Engineer: How does a small helical binder grip a surface with so few large hydrophobic side chains? This site on an archaeal alanine--tRNA ligase offers a helix bearing charged residues, beside strands and loops rich in glycine, serine and threonine.

The target sequence is: MHLRTSGGGSGGAVERDGVRYIILEGSGDLRNLQGMAAELTRDASQPTVAVLGSRDDGGKLLVSLTEDSLASERHEASEVLSAISGHIGGSGGGSPTIAQGGGSNPDGLDAALAAARTHLGLD

The starting minibinder is: MSAEEREELKRALKEILREILRRVRRGDSTEEELDEYMEILDRIYIIMQRYGLFGEEDADVVDLFIVVFEEVWEAQERLRA

Computed backbone of the complex, before any changes:
Amino acid sequence: MHLRTSGGGSGGAVERDGVRYIILEGSGDLRNLQGMAAELTRDASQPTVAVLGSRDDGGKLLVSLTEDSLASERHEASEVLSAISGHIGGSGGGSPTIAQGGGSNPDGLDAALAAARTHLGLD
Amino acid sequence: MSAEEREELKRALKEILREILRRVRRGDSTEEELDEYMEILDRIYIIMQRYGLFGEEDADVVDLFIVVFEEVWEAQERLRA
């Protein structure tokens, strides 16, 4: 398996055992994040877990999975969100495929994205 | 899918979303009903994801989904608190 990493900063994709993980800071509000995540996760032949955050309108987090794929067999969006939302001073939830949240501490976004990597076993 | 099929699909999704919203806003939903609404929202998201309903022309269904999703989740949280 060829491992591609973008270092420890924001942005970048990692592939592990047939699932692509995209964990990055985007911009805009939840509608912007949902559109970005939906595009990244819509291809069933490329199972993907997307964890996106934004600080443009307070701290926002969104987790999306490619349905009916290794991504959804291995993870649940609500569980990932639950593990990270405290870092932005907030809460959130959802379903197995889509979860969203917000918080009062957007400065914690980098920590939330790092926690997502740890929760997903990528570091 | 054709433009007409896309608009029919969005109309159907918005009808479902509006009905869930109306029910949640009554404030008397049970935990079981709210769990069912979240399951329906998951299926709606999957449909929106599959058909790419996230362009500028789809802003109304996306914005409605976000509102309903948040209100169902907040109602679940209130019952579990």

Analyst: Binder helices 2 and 3 lie across the site, mixing packing with polar contacts. All structures and binding outcomes here are predictions from modelled interfaces, not measurements. Each mutant is compared with the parent sequence, the best design so far.

Engineer: What happens with Y to R at position 45, F to Y at position 69 and E to R at position 70 of the binder?

Analyst: Predicted affinity falls sharply. R45 keeps the hydrogen bond to target S64 and adds one to Q34, but loses tyrosine's packing on T97. Y69 gains hydrogen bonds to target S95 and I98, while R70 only grazes Q100. Binder M38 and D42 loosen their hold on the target's G94–T97 loop, which may outweigh the new bonds.

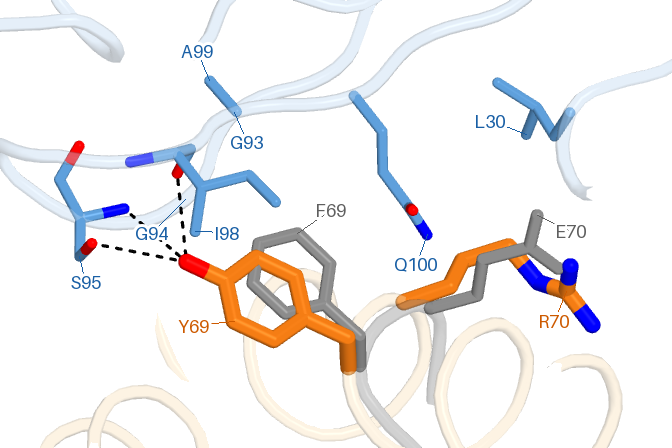
F to Y at position 69 and E to R at position 70 near target G94, S95, I98 and Q100, with old side chains gray, new ones orange and target residues blue. Each close-up shows one of several predicted models, with close polar atoms joined by dashes; the text follows the consensus of the predictions, so the two can differ.

Engineer: And Y to L at position 45, with G to A at position 52?

Analyst: This is a far poorer predicted binder. No reliable pose emerges. Leucine lacks the hydroxyl that Y45 offers target S64, though alanine could also strain the binder loop at 52.

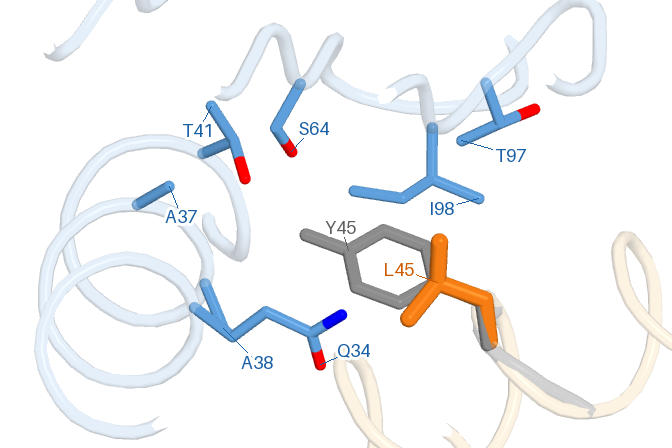
Y to L at position 45, overlaid on the parent's pose near target S64, T97 and I98.

Engineer: What about Q to E at position 49 and E to P at position 56?

Analyst: The modelled interaction gets much weaker. In helix 2, E49 still bonds to target T41 but loses glutamine's bond to the L65 backbone. A carboxylate cannot donate a hydrogen bond, and target E67 may repel it. Loop position 56 has no lasting target contact either way.

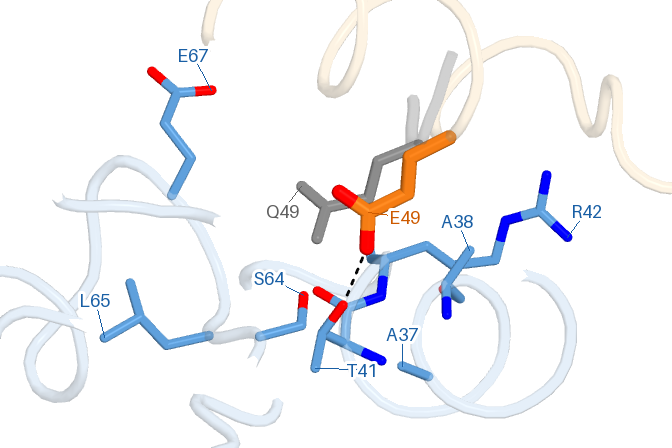
Q to E at position 49, near target T41, R42, L65 and E67.

Engineer: Take E to G at position 15, W to D at position 73 and E to K at position 77.

Analyst: Predicted affinity rises, making this the parent sequence. On helix 3, D73 gives up most of tryptophan's packing on target S91–G93. However, K77 reaches S91 and the G92 backbone, where glutamate made no lasting contact. Lysine plausibly suits the exposed carbonyls there, though its contribution is not isolated. G15 lies away from the interface.

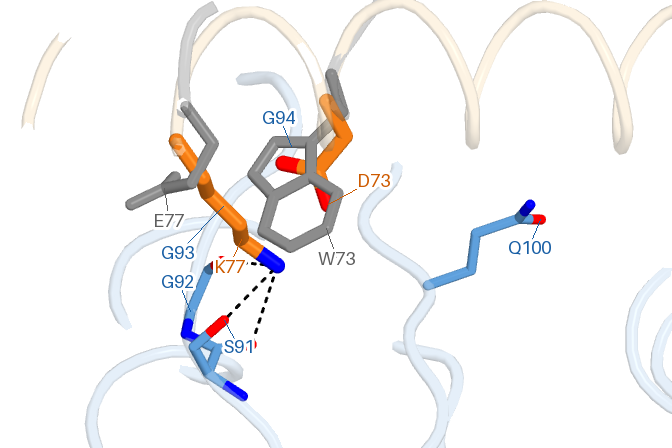
W to D at position 73 and E to K at position 77, beside target S91–G94.

Engineer: How do I to M at position 46, F to Y at position 54 and A to S at position 59 fare?

Analyst: The mutant underperforms in silico. M46 still packs against target E67 and T97, and S59 against R31. In the binder loop, Y54 keeps target G35 and A38 but loses Q34, as does binder I66. Those losses may matter, especially as the new hydroxyl finds no partner.

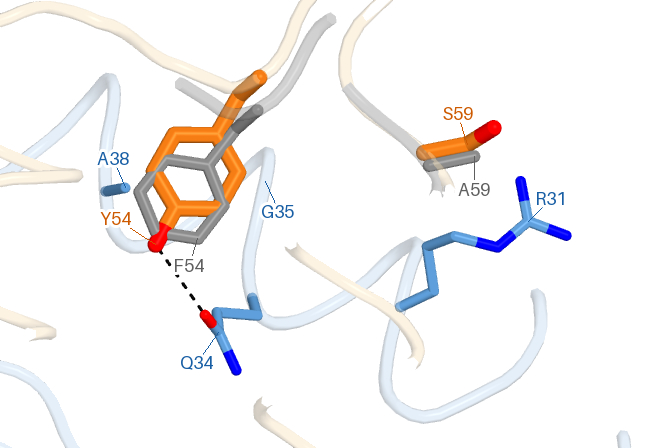
F to Y at position 54 and A to S at position 59, near target R31, Q34, G35 and A38.

Engineer: Consider F to M at position 69 and E to A at position 70.

Analyst: The modelled interaction gets stronger, and both replacements enter the parent sequence. M69 keeps target G94 and Q100 while releasing I98 and A99; position 70 remains marginal. Binder Y45 now also packs on target Q34 and A38, so a flexible side chain at 69 may let helix 2 settle differently.

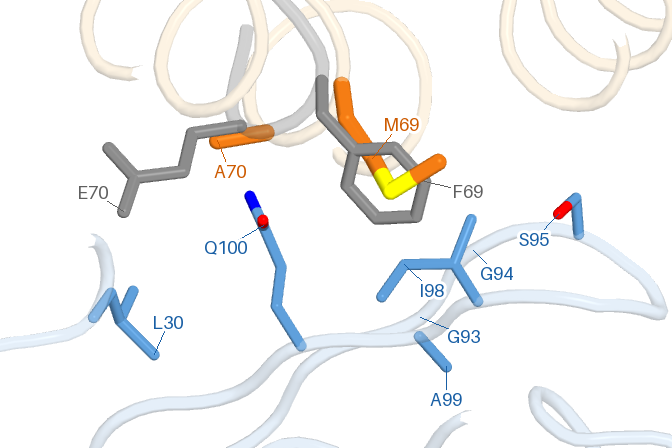
F to M at position 69 and E to A at position 70, near target G94, I98 and Q100.

Engineer: What of D to Q at position 42 and M to H at position 69?

Analyst: Predicted affinity is far lower. The binder adopts another pose, with neither new residue holding the target. D42 had hydrogen-bonded to target S95 and T97, and its short carboxylate probably fits that loop better than a longer, neutral amide. Losing methionine's packing may contribute too.

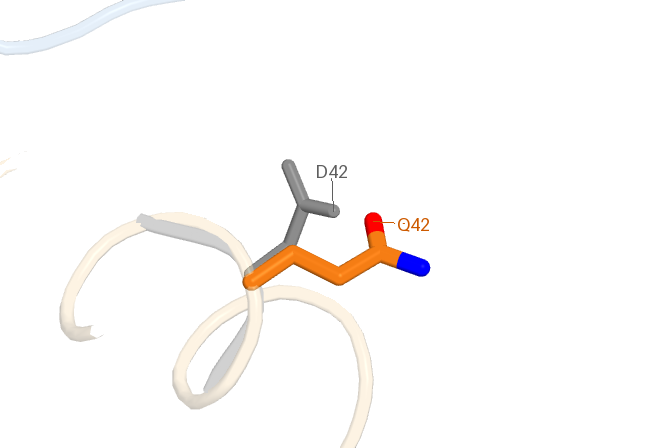
D to Q at position 42, with the parent overlaid on the new pose and no target residue close enough to draw.

Engineer: Suppose we take E to G at position 4, E to A at position 39 and V to E at position 67.

Analyst: Predicted affinity is about the same, and the parent sequence stays. These binder positions, spread over the three helices, make no persistent target contact before or after.

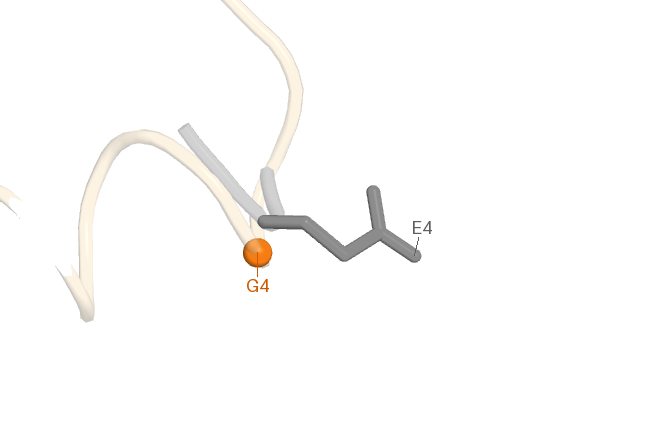
E to G at position 4, with no target residue close enough to draw.

Engineer: And D to Y at position 63, with K to Q at position 77?

Analyst: The mutant underperforms badly in silico. Y63 loses aspartate's salt bridge to target R31, and Q77 loses lysine's bond to the G92 backbone. Helix 3 thus gives up polar anchors at both ends, a likely cause.

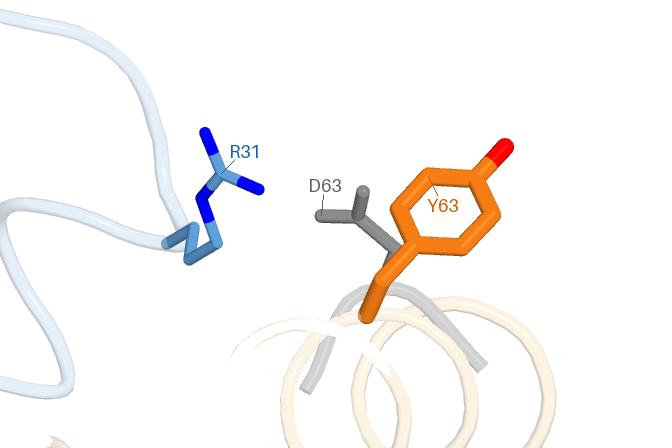
D to Y at position 63, beside target R31.

Engineer: What comes of Y to F at position 45, I to Y at position 46 and M to T at position 69?

Analyst: Predicted affinity drops steeply. The model finds no dependable pose. F45 lacks the hydroxyl for target S64, Y46 adds bulk by E67, and T69 has less reach toward G94 and Q100. Any of these could be responsible.

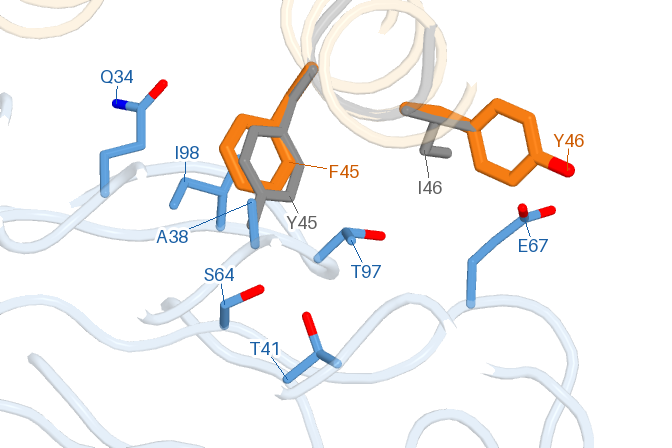
Y to F at position 45 and I to Y at position 46, overlaid on the parent's pose near target S64, E67 and T97.

Engineer: How about R to E at position 23, M to F at position 69 and D to W at position 73?

Analyst: It is a poorer predicted binder. The restored rings regain packing on target I98, A99, S91 and G92, but binder Y45 loses Q34 and A38. This supports the idea that bulk on helix 3 affects how helix 2 sits, although E23, away from the target, is also new.

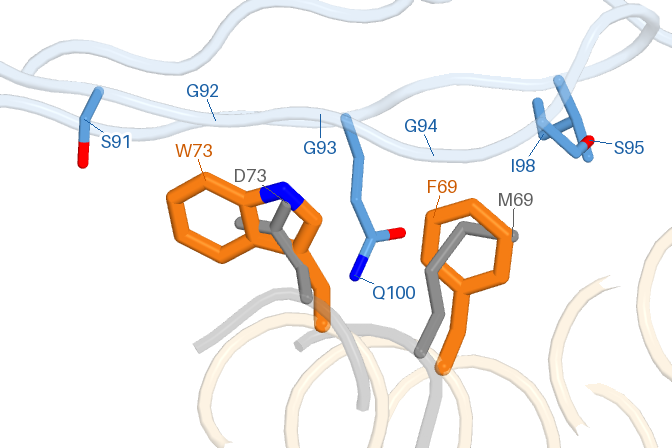
M to F at position 69 and D to W at position 73, near target S91–S95, I98 and Q100.

Engineer: Take I to N at position 66 and M to S at position 69.

Analyst: The modelled interaction becomes far weaker. N66 hydrogen-bonds to target Q34 and Q100 but abandons isoleucine's packing on L30 and R31. S69 loses G94 and only brushes Q100. Polar bonds seem a poor exchange for this hydrophobic cover.

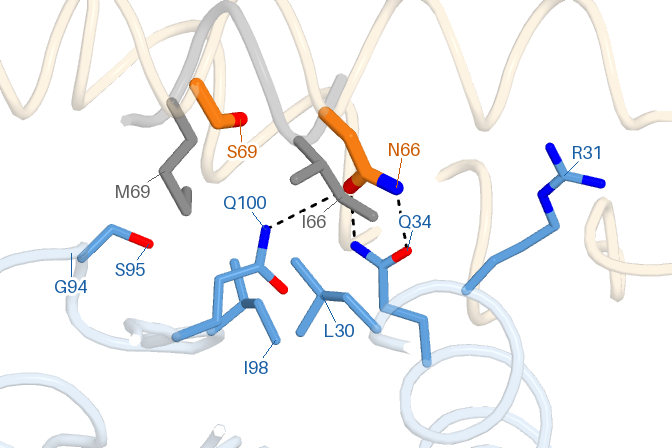
I to N at position 66 and M to S at position 69, near target L30, R31, Q34 and Q100.

Engineer: What about I to L at position 20 and M to A at position 38?

Analyst: Predicted affinity is much lower. On helix 2, M38 lay against target G94 and S95, whereas alanine scarcely reaches S95. Glycine leaves backbone exposed, which a long side chain can probably cover better. L20 does not contact the target but could alter the binder's own packing.

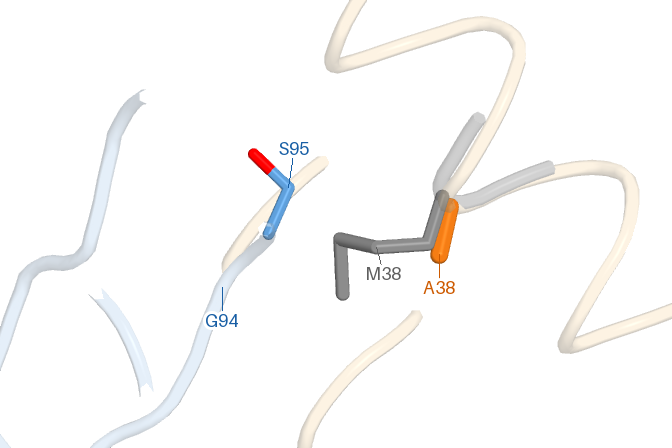
M to A at position 38, beside target G94 and S95.

Engineer: And Y to Q at position 45, F to L at position 54 and K to E at position 77?

Analyst: In silico, it underperforms by a wide margin. No trustworthy pose remains to inspect. The replacements remove both rings that packed on target Q34 and A38, and put a negative charge where lysine bonded to the G92 backbone. Each is a plausible cost.

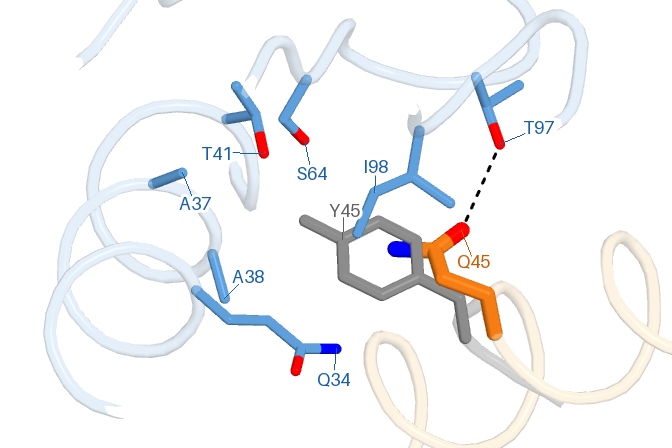
Y to Q at position 45, overlaid on the parent's pose near target Q34, A38, S64 and I98.

Engineer: Consider Y to R at position 45, R to E at position 50 and M to I at position 69.

Analyst: This makes a much poorer predicted binder. In a different pose, R45 only skims target I98 and Q100, E50 loses the backbone bond to R42, and I69 moves toward G93. Losing the tyrosine's broad contact may be what unseats helix 2.

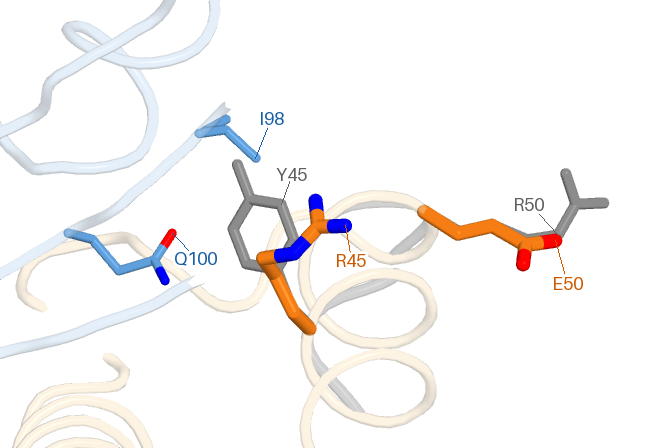
Y to R at position 45 and R to E at position 50, with the parent overlaid on the new pose near target I98 and Q100.

Engineer: What happens with Q to R at position 49, F to Y at position 54 and V to L at position 61?

Analyst: The mutant outperforms in silico and becomes the parent sequence. R49 keeps the bond to target T41, reaches S64 and the L65 backbone, and forms a salt bridge with E67. A long, positive donor appears to suit this cluster of acceptors. Y54 trades packing on target Q34 for hydrogen bonds to E39 and R42, which it lacked in the earlier mutant, so its value may depend on context. L61 makes no lasting target contact.

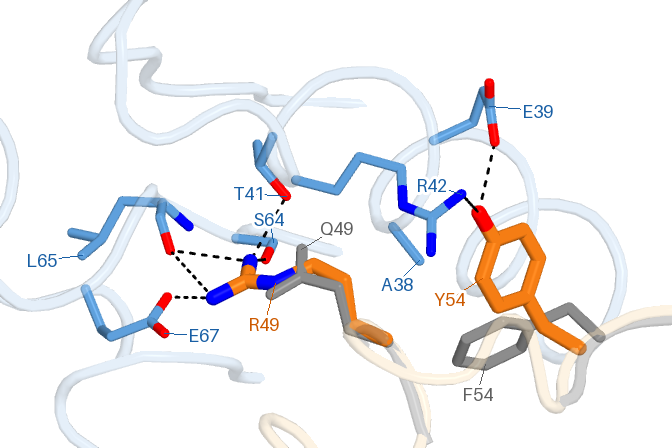
Q to R at position 49 and F to Y at position 54, near target E39, T41, R42, S64, L65 and E67.

Engineer: How do R to T at position 50, D to Q at position 63 and D to Y at position 73 fare?

Analyst: Predicted affinity falls a long way. T50 and Q63 lose the salt bridges to target E67 and R31, respectively. Y73 adds packing on target G92, but binder K77 loses its bond there, and R49 its bond to S64. The extra packing apparently cannot compensate.

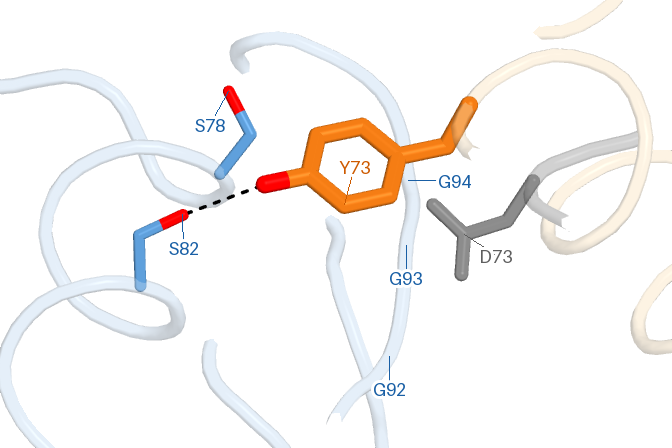
D to Y at position 73, near target G92, G93 and G94.

Engineer: Which design is best overall?

Analyst: The one that adds R49, Y54 and L61 to the retained G15, M69, A70, D73 and K77. Its predicted affinity is far higher than the start's, with a confidently modelled interface.

Its sequence is: MSAEEREELKRALKGILREILRRVRRGDSTEEELDEYMEILDRIYIIMRRYGLYGEEDADLVDLFIVVMAEVDEAQKRLRA

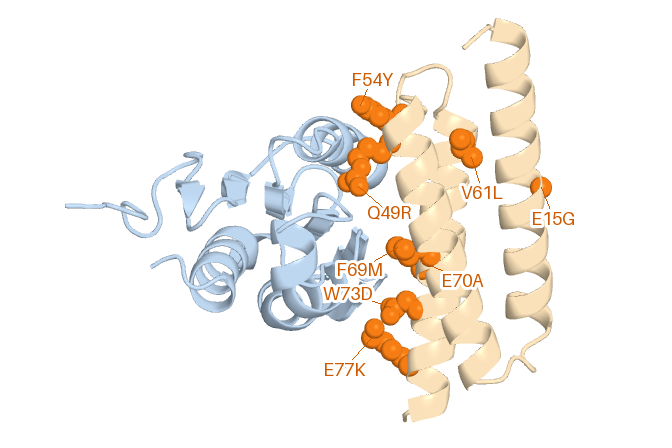
The final complex, with the target pale blue, the binder pale orange and side chains that differ from the start as orange spheres.

Engineer: So what does this target want from a binder?

Analyst: On binder helix 2, the predictions favor a tyrosine at 45, packing between the target's helix and I98 while bonding to S64. They favor long, nonpolar M38 and short, acidic D42 against the G94–T97 loop, and arginines at 49 and 50 facing target E67. Alongside these, Y54 can bond to target E39 and R42.

On helix 3, they favor acidic D63 opposite target R31, hydrophobic I66 against L30, flexible M69 over G94 and Q100, small D73, and lysine at 77 reaching the G92 backbone.

They disfavor replacing Y45, putting an acid at 49, breaking the salt bridges, shortening 38, making 66 or 69 polar, and placing large rings at 69 and 73. Because replacements always come in groups here, each single-position preference remains an inference.